Student: What is the target?

Tutor: It is a protein from Mycobacteriales containing a ChsH2 C-terminal OB-fold domain, and our sequence may be just one domain of it. The site spans a helical stretch, nearby strands and adjoining loops.

Student: Here is the target sequence: MTQAVFGSADLLPIPITTDHDSAPFWAGCAQRKLLVALQADGTPVHPPVLVGTEDGPVRWVEAAGTATLHTWTVVRHPVDPAFPAPYAVVLVALTDFPSVRFLGTLDAETELEAGMPMRVRWEERSGVTIPQWEPDR

And here is the starting binder, a nanobody: QVKLQESGGGLVQPGGSLRLSCASSVPISRAASIGWYRQAPGKQRELVAGITLEGSTEYADSVKGRFTISRDDAKNTVFLQMNSLTTEDTAVYYCNAYIFDGSTIDNYWGQGTQVTVSS

The predicted pose of the binder on its target:
């Protein structure tokens, strides 16, 4: 089972960016910085639950923006006209925080291989900057 | 050095109102989000209300309709208006902010202010 992926609003026209728990992530994205929430001992919290609690994260740090491809699927039949098929849905794991995973979408014809290097690509969607992922060639 | 200072706590009767203030030593425009938390004796600290840099707000279910968070960027202050208070609102209330510090966002807490709703 994939862990919940912070910033996985690809299937929505506009991501939900209004809550206190996720606000630091979106503020980072607006500066094209991929921020990860850390507990006091350096353990990443993802999704960023417990944010603002005594046991929650104490800081958000910039990740390198590199990842490895964990798995993917190709959507070949349209389920929503706003997202015309075919396209690939990818799941990546950050290289510097491997327990932190992200979803993204790619062109269906993109050549993909498990474990391949990936890098963050910044996409603006309705005034919100969103992390996406592409092969790191 | 970022400092957050709460004020406005005190003793109030059930059904009464209080207004908490959180003053910041740095511009609150540097905060990605500012929130009010509370902690009753023997309980975990919980989010009561939050407000983002853009002005979007969030509330715990237990306070919706009774509490209002707001910000005044010119005064570097965030407020929590608390109406229709009950004894279950008795707690220490803490201001919390996620503030940019170079390439990171750091978490800052105030010292807390006591709110006591008499039974």
């Amino acid at each position: 089972m994939t862990q919940a992926v912070f910033g996985s609003a690809d299937l929505l026209p506009i991501p939900i960016t209004t809550d206190h728990d996720s606000a630091p992530f979106w503020a980072g994205c607006a500066q094209r910085k991929l921020l990860v929430a850390l507990q006091a001992d350096g353990t990443p919290v993802h999704p960023p639950v417990l944010v603002g609690t005594e046991d929650g994260p104490v800081r958000w740090v910039e990740a390198a923006g590199t990842a490895t491809l964990h798995t993917w699927t190709v959507v070949r039949h349209p389920v929503d006209p706003a997202f015309p098929a075919p396209y690939a849905v990818v799941l990546v794991a950050l290289t510097d925080f491997p327990s932190v995973r992200f979803l993204g979408t790619l062109d269906a014809e993109t050549e993909l291989e498990a474990g391949m290097p990936m890098r963050v690509r910044w996409e603006e969607r309705s005034g919100v900057t969103i992390p996406q992922w592409e092969p790191d060639r | 050095q970022v400092k957050l200072q709460e004020s406005g706590g005190g003793l109030v009767q059930p059904g009464g109102s209080l207004r908490l203030s959180c003053a910041s030593s740095v511009p609150i425009s540097r905060a990605a989000s500012i929130g009010w938390y509370r902690q009753a004796p023997g309980k975990q600290r919980e989010l009561v209300a939050g407000i983002t840099l853009e002005g979007s707000t969030e509330y715990a279910d237990s306070v919706k309709g009774r509490f209002t968070i707001s910000r005044d960027d010119a005064k570097n202050t965030v407020f929590l208006q608390m109406n229709s208070l009950t004894t279950e609102d008795t707690a220490v209330y803490y201001c919390n902010a996620y503030i940019f510090d170079g390439s990171t966002i750091d978490n800052y807490w105030g010292q807390g202010t006591q709110v006591t709703v008499s039974s």

Tutor: Numbering runs sequentially along each chain, with no antibody scheme. Every structure and outcome we discuss is a computed prediction, plausible but unverified by measurement.

Student: For the first round, suppose the binder gets I105T in CDR3. What happens to binding?

Tutor: It is predicted to weaken sharply, so the starting design remains the current lead. I105 rests against target P24, L35 and W60, and their backbones link I105 and W60 by a hydrogen bond. With threonine, the model finds no reliable pose. A smaller, polar side chain probably suits this greasy patch poorly.

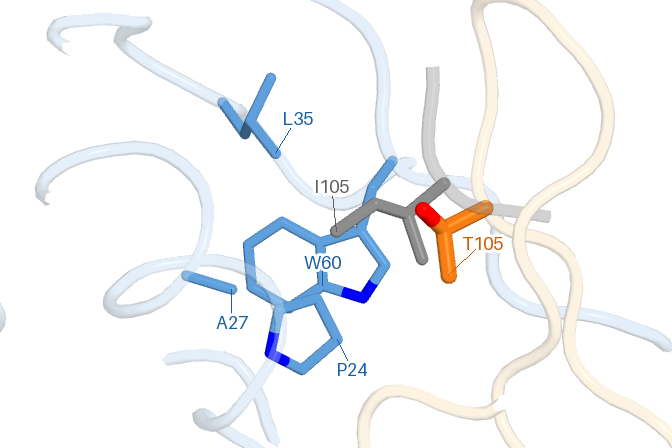
I105T beside target P24, A27, L35 and W60, with the old side chain gray, the new one orange and target residues blue. In every panel, a dashed line is a polar contact in that particular model; the text follows the consensus of the predictions, so the two can differ.

Student: I'm curious whether S103L, also in CDR3, holds the target more firmly than the current lead does.

Tutor: No, less firmly, the model predicts. S103 only grazes target K33, L35 and E62. Leucine may be unwelcome beside those charges, but the variant has no dependable pose to check.

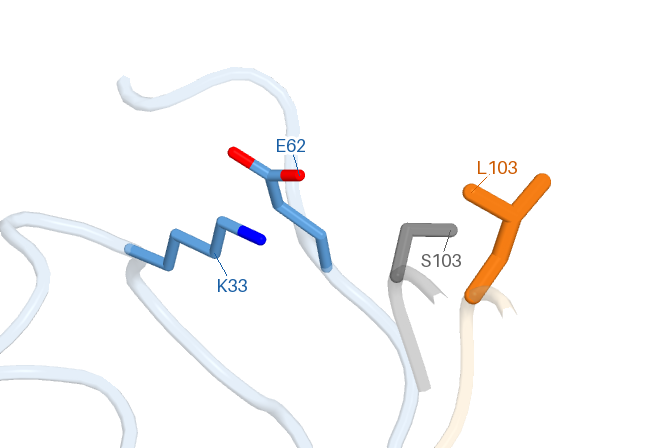
S103L with target K33 and E62.

Student: Can I order I34R, in CDR1, without losing binding?

Tutor: No, predicted binding drops steeply. I34 hardly reaches target H20, and the variant cannot be placed with confidence. This position usually points into a nanobody's core, where a charge could disturb the fold.

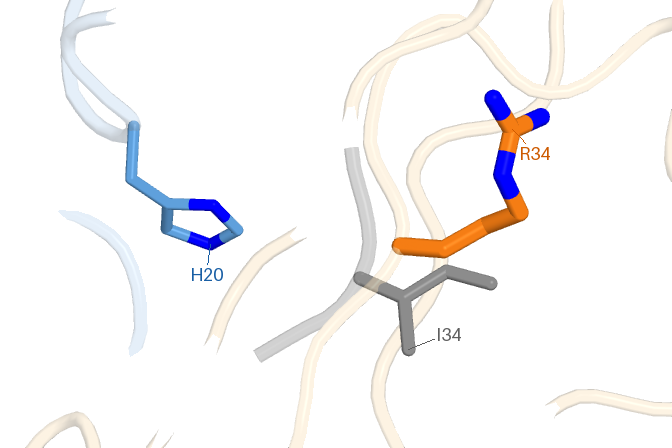
I34R with target H20.

Student: And I34G: stronger or weaker?

Tutor: Weaker in the prediction, though less drastically than with arginine, and again the pose is uncertain. Both results suggest that isoleucine supports the binder's own structure.

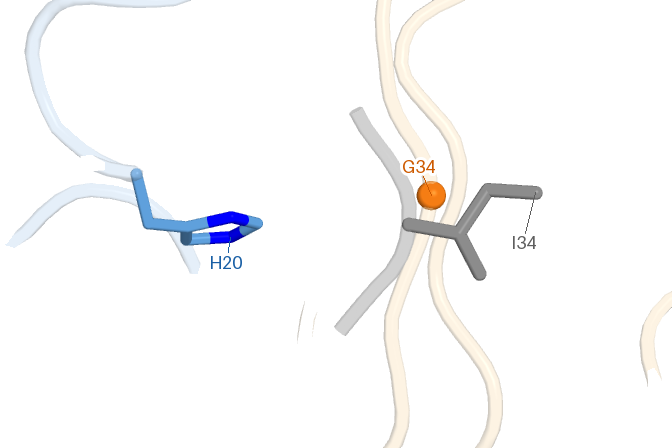
I34G with target H20.

Student: After N107S in CDR3, does the binder attach better?

Tutor: Yes, it is predicted to, and this becomes the current lead. N107 lies against target V58, pairs with it backbone to backbone, and hydrogen-bonds to the backbone of target P57. Serine keeps both V58 interactions and loses the P57 bond. The contacts don't explain the gain, though a compact residue may fit the pairing more easily.

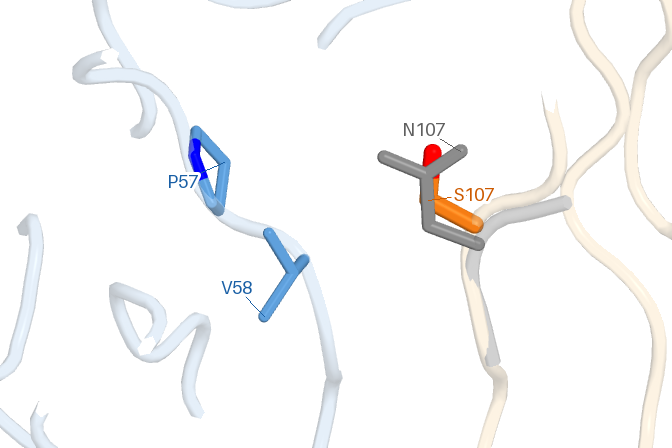
N107S with target P57 and V58.

Student: Does adding S56N, in CDR2, make a poorer binder?

Tutor: No, a better one by prediction, so it joins the current lead. Both side chains lean on target T18. Elsewhere, binder A32 picks up target P24, while binder Y37 and W109 let go of target G52. That suggests a small shift in seating, without a clear cause for the improvement.

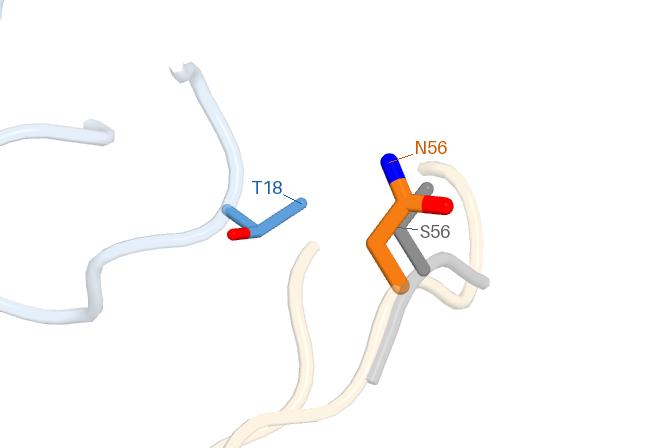
S56N with target T18.

Student: Suppose we return to binder position 107 with S107E. What happens?

Tutor: Binding would probably weaken, so serine stays. Glutamate retains the V58 interactions, adds a hydrogen bond to that target residue's backbone and touches target P57. However, binder A32 leaves target P24, and binder Y98 loses a hydrogen bond to target D21. The longer, charged side chain may gain locally at the expense of the fit along the helix.

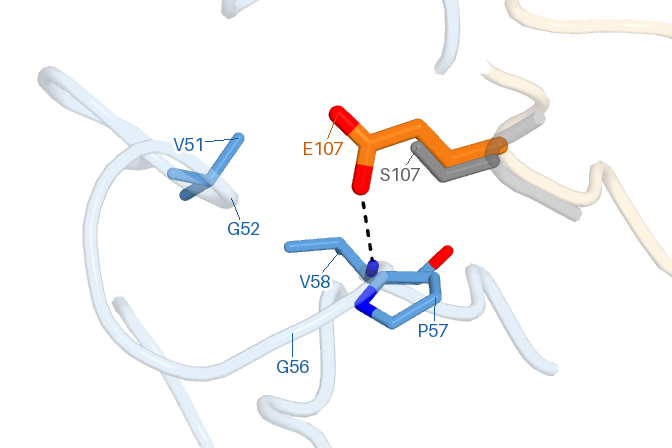
S107E with target V51, G52, G56, P57 and V58.

Student: Does S33N, in CDR1, give a firmer hold than the current lead?

Tutor: No, the computed hold is far weaker. S33 nestles against target H20 and hydrogen-bonds to it. Asparagine bonds to the H20 backbone instead and reaches target P24. Binder N96 loses its own H20 bond, Y37 gains one, and binder T52 leaves target T18. The extra bulk seems to upset the arrangement around the histidine.

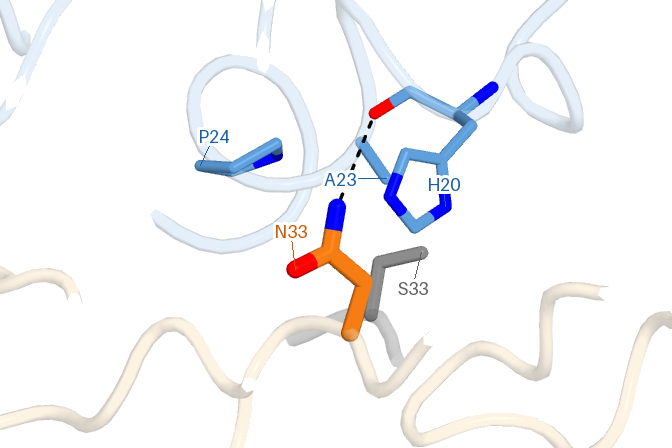
S33N with target H20, A23 and P24.

Student: Can I safely order N96I, in CDR3?

Tutor: No, expect a large loss of binding. N96 hydrogen-bonds to target H20, whereas isoleucine has no polar group to offer and only brushes it. The binder's Y98 bond to target D21 also goes, and new contacts elsewhere don't compensate. The histidine apparently needs a polar partner here.

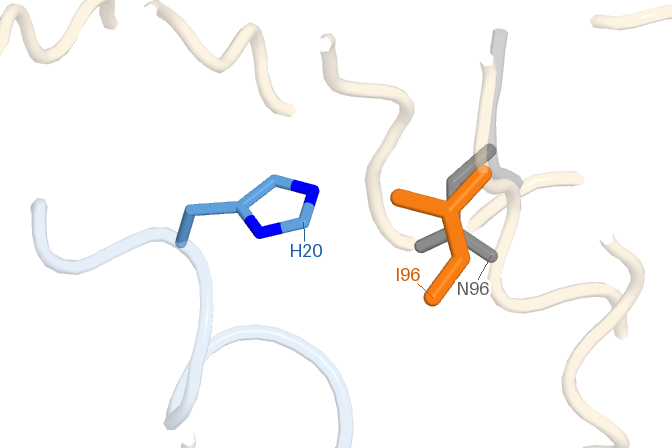
N96I with target H20.

Student: Pick the word for Y98D, in CDR3: stronger or weaker?

Tutor: Weaker, and by a wide predicted margin. Besides bonding to target D21, Y98 covers target H20, P24 and W60. Aspartate keeps only P24, and binder S33 loses H20 too. It probably leaves a nonpolar surface uncovered while bringing negative charge near D21.

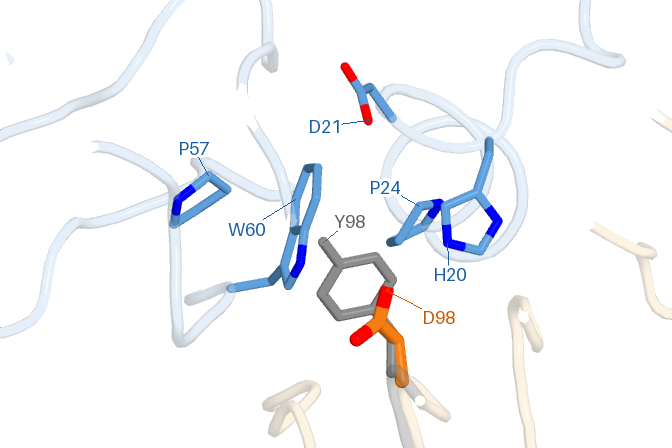
Y98D with target H20, D21, P24, P57 and W60.

Student: Does the binder attach better after I105W?

Tutor: No, less well in the model. Tryptophan keeps target P24 and W60 and the backbone bond, but trades target L35 for A27. Binder F100 loses A27, and binder T104 loses target V61. The big ring seems to displace its neighbors. With the threonine result, this points to a medium-sized hydrophobic residue.

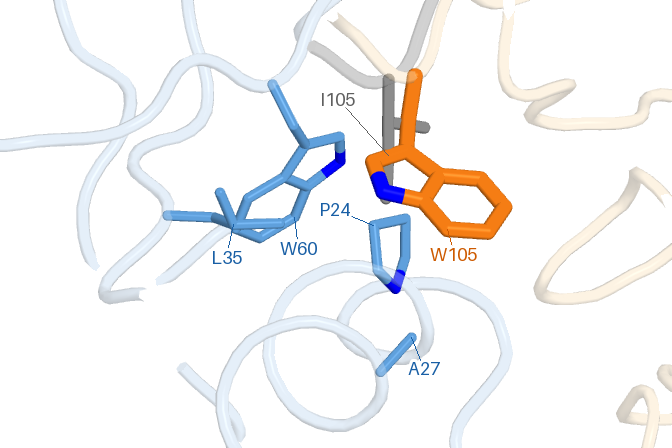
I105W with target P24, A27, L35 and W60.

Student: Is Y98F a poorer binder than the current lead?

Tutor: Yes, it is predicted to be poorer. Phenylalanine still covers target H20, P24 and W60 and adds V51, but lacks the hydroxyl that bonds to D21. The ring may fit less well without that anchor, though this doesn't show that every side chain here needs one.

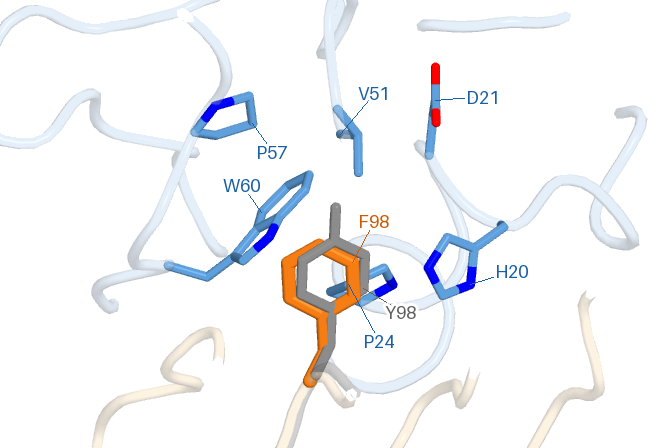
Y98F with target H20, D21, P24, V51, P57 and W60.

Student: Suppose A32G goes into CDR1. What then?

Tutor: Binding would likely fall a long way. The methyl group of A32 sits against target P24, and without it no trustworthy pose emerges. Glycine may cost that contact and also loosen the loop carrying binder S33.

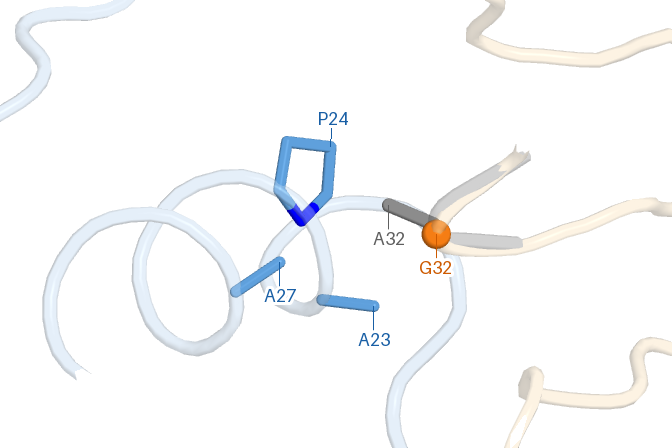
A32G, laid onto the earlier design's pose, with target A23, P24 and A27.

Student: I wonder whether F100W, in CDR3, grips the target more firmly.

Tutor: Yes, more firmly according to the model, making it the current lead. F100 touches target A27 and Q31, and tryptophan extends that to G28 and L35. Small alanine and glycine residues likely leave room for a broad ring to lie on the helix.

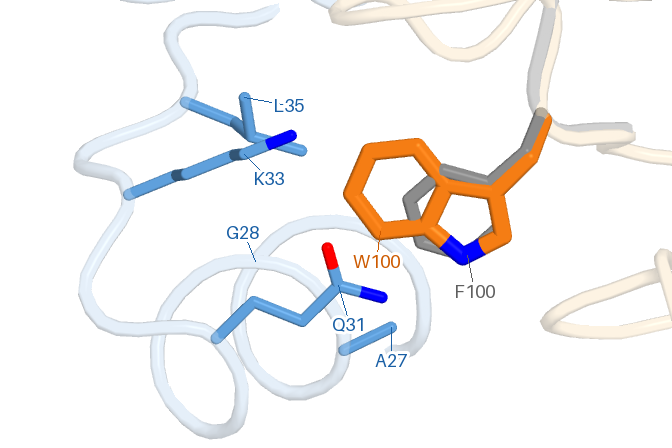
F100W with target A27, G28, Q31, K33 and L35.

Student: Can I order Y98L on top of that without losing binding?

Tutor: Yes, binding should improve, and the swap is carried forward. Here Y98 contacts target H20, D21 and P24. Leucine gives up D21, hydrogen bond included, and covers H20, P24 and W60. Binder A32 gains target A23, binder Y37 gains packing and a hydrogen bond at target V51, and binder E58 no longer crowds the like charge of target D19. So the D21 bond is dispensable. Leucine may let the binder settle in a way phenylalanine doesn't, although phenylalanine's round lacks W100.

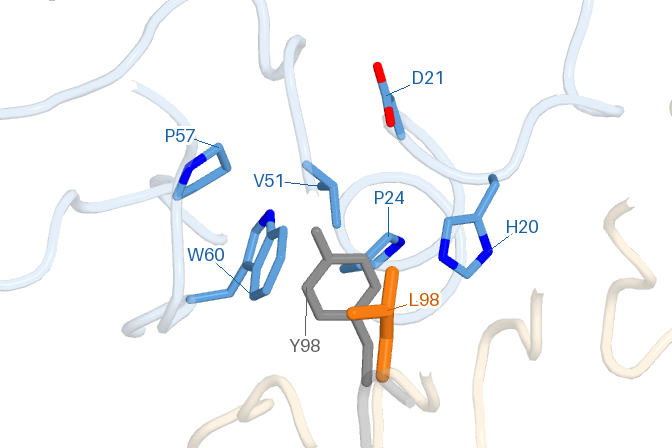
Y98L with target H20, D21, P24, V51, P57 and W60.

Student: T104S, in CDR3: stronger or weaker?

Tutor: Much weaker, the model says. T104 leans on target V61, while serine makes no lasting target contact and the binder adopts a different pose. Threonine's extra methyl may provide packing and help hold the loop's shape.

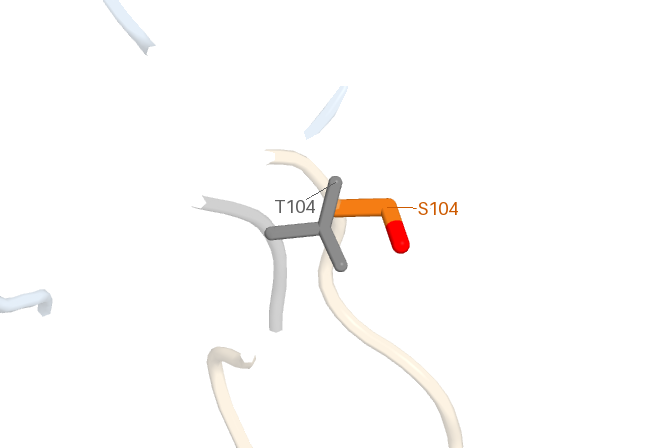
T104S, with the old binder laid onto the new pose and no target residue near enough to draw.

Student: Which design is best overall?

Tutor: The one carrying S56N, Y98L, F100W and N107S. Its modelled interface is confident, and it is predicted to bind far better than the start.

Its sequence is: QVKLQESGGGLVQPGGSLRLSCASSVPISRAASIGWYRQAPGKQRELVAGITLEGNTEYADSVKGRFTISRDDAKNTVFLQMNSLTTEDTAVYYCNALIWDGSTIDSYWGQGTQVTVSS

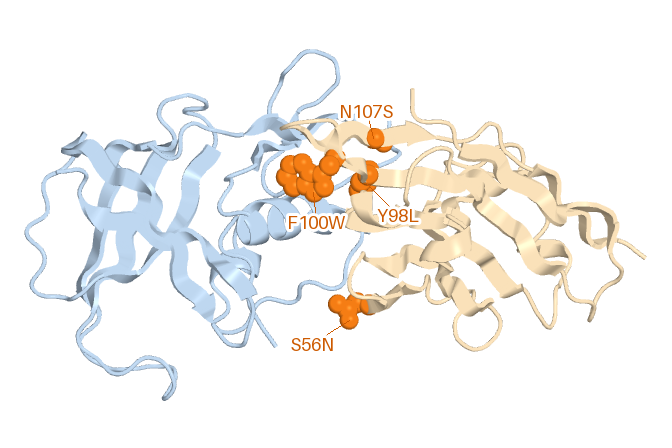
The whole final complex, with the target pale blue, the binder pale orange and side chains that differ from the start as orange spheres.

Student: So what does this target want from a binder?

Tutor: The predictions favor surrounding target H20 with compact hydrogen-bonding partners, binder S33 and N96, with framework Y37 and L47 alongside. The nonpolar patch at target P24, L35 and W60 suits medium-sized aliphatic residues, binder L98 and I105, while the helix around target A27 and G28 takes the broad ring of W100.

Along the target's strand, they favor backbone pairing through binder I105 and a small S107, with T104 against target V61. Binder D106 also forms a salt bridge with target R59, though no swap tests it. Asparagine is preferred over serine at binder position 56, and A32, I34 and S103 are best kept.

In the binder, they argue against charge at 34, 98 or 107, extra bulk at 33 or 105, a greasy residue at 96, and trimming 32, 104 or 105.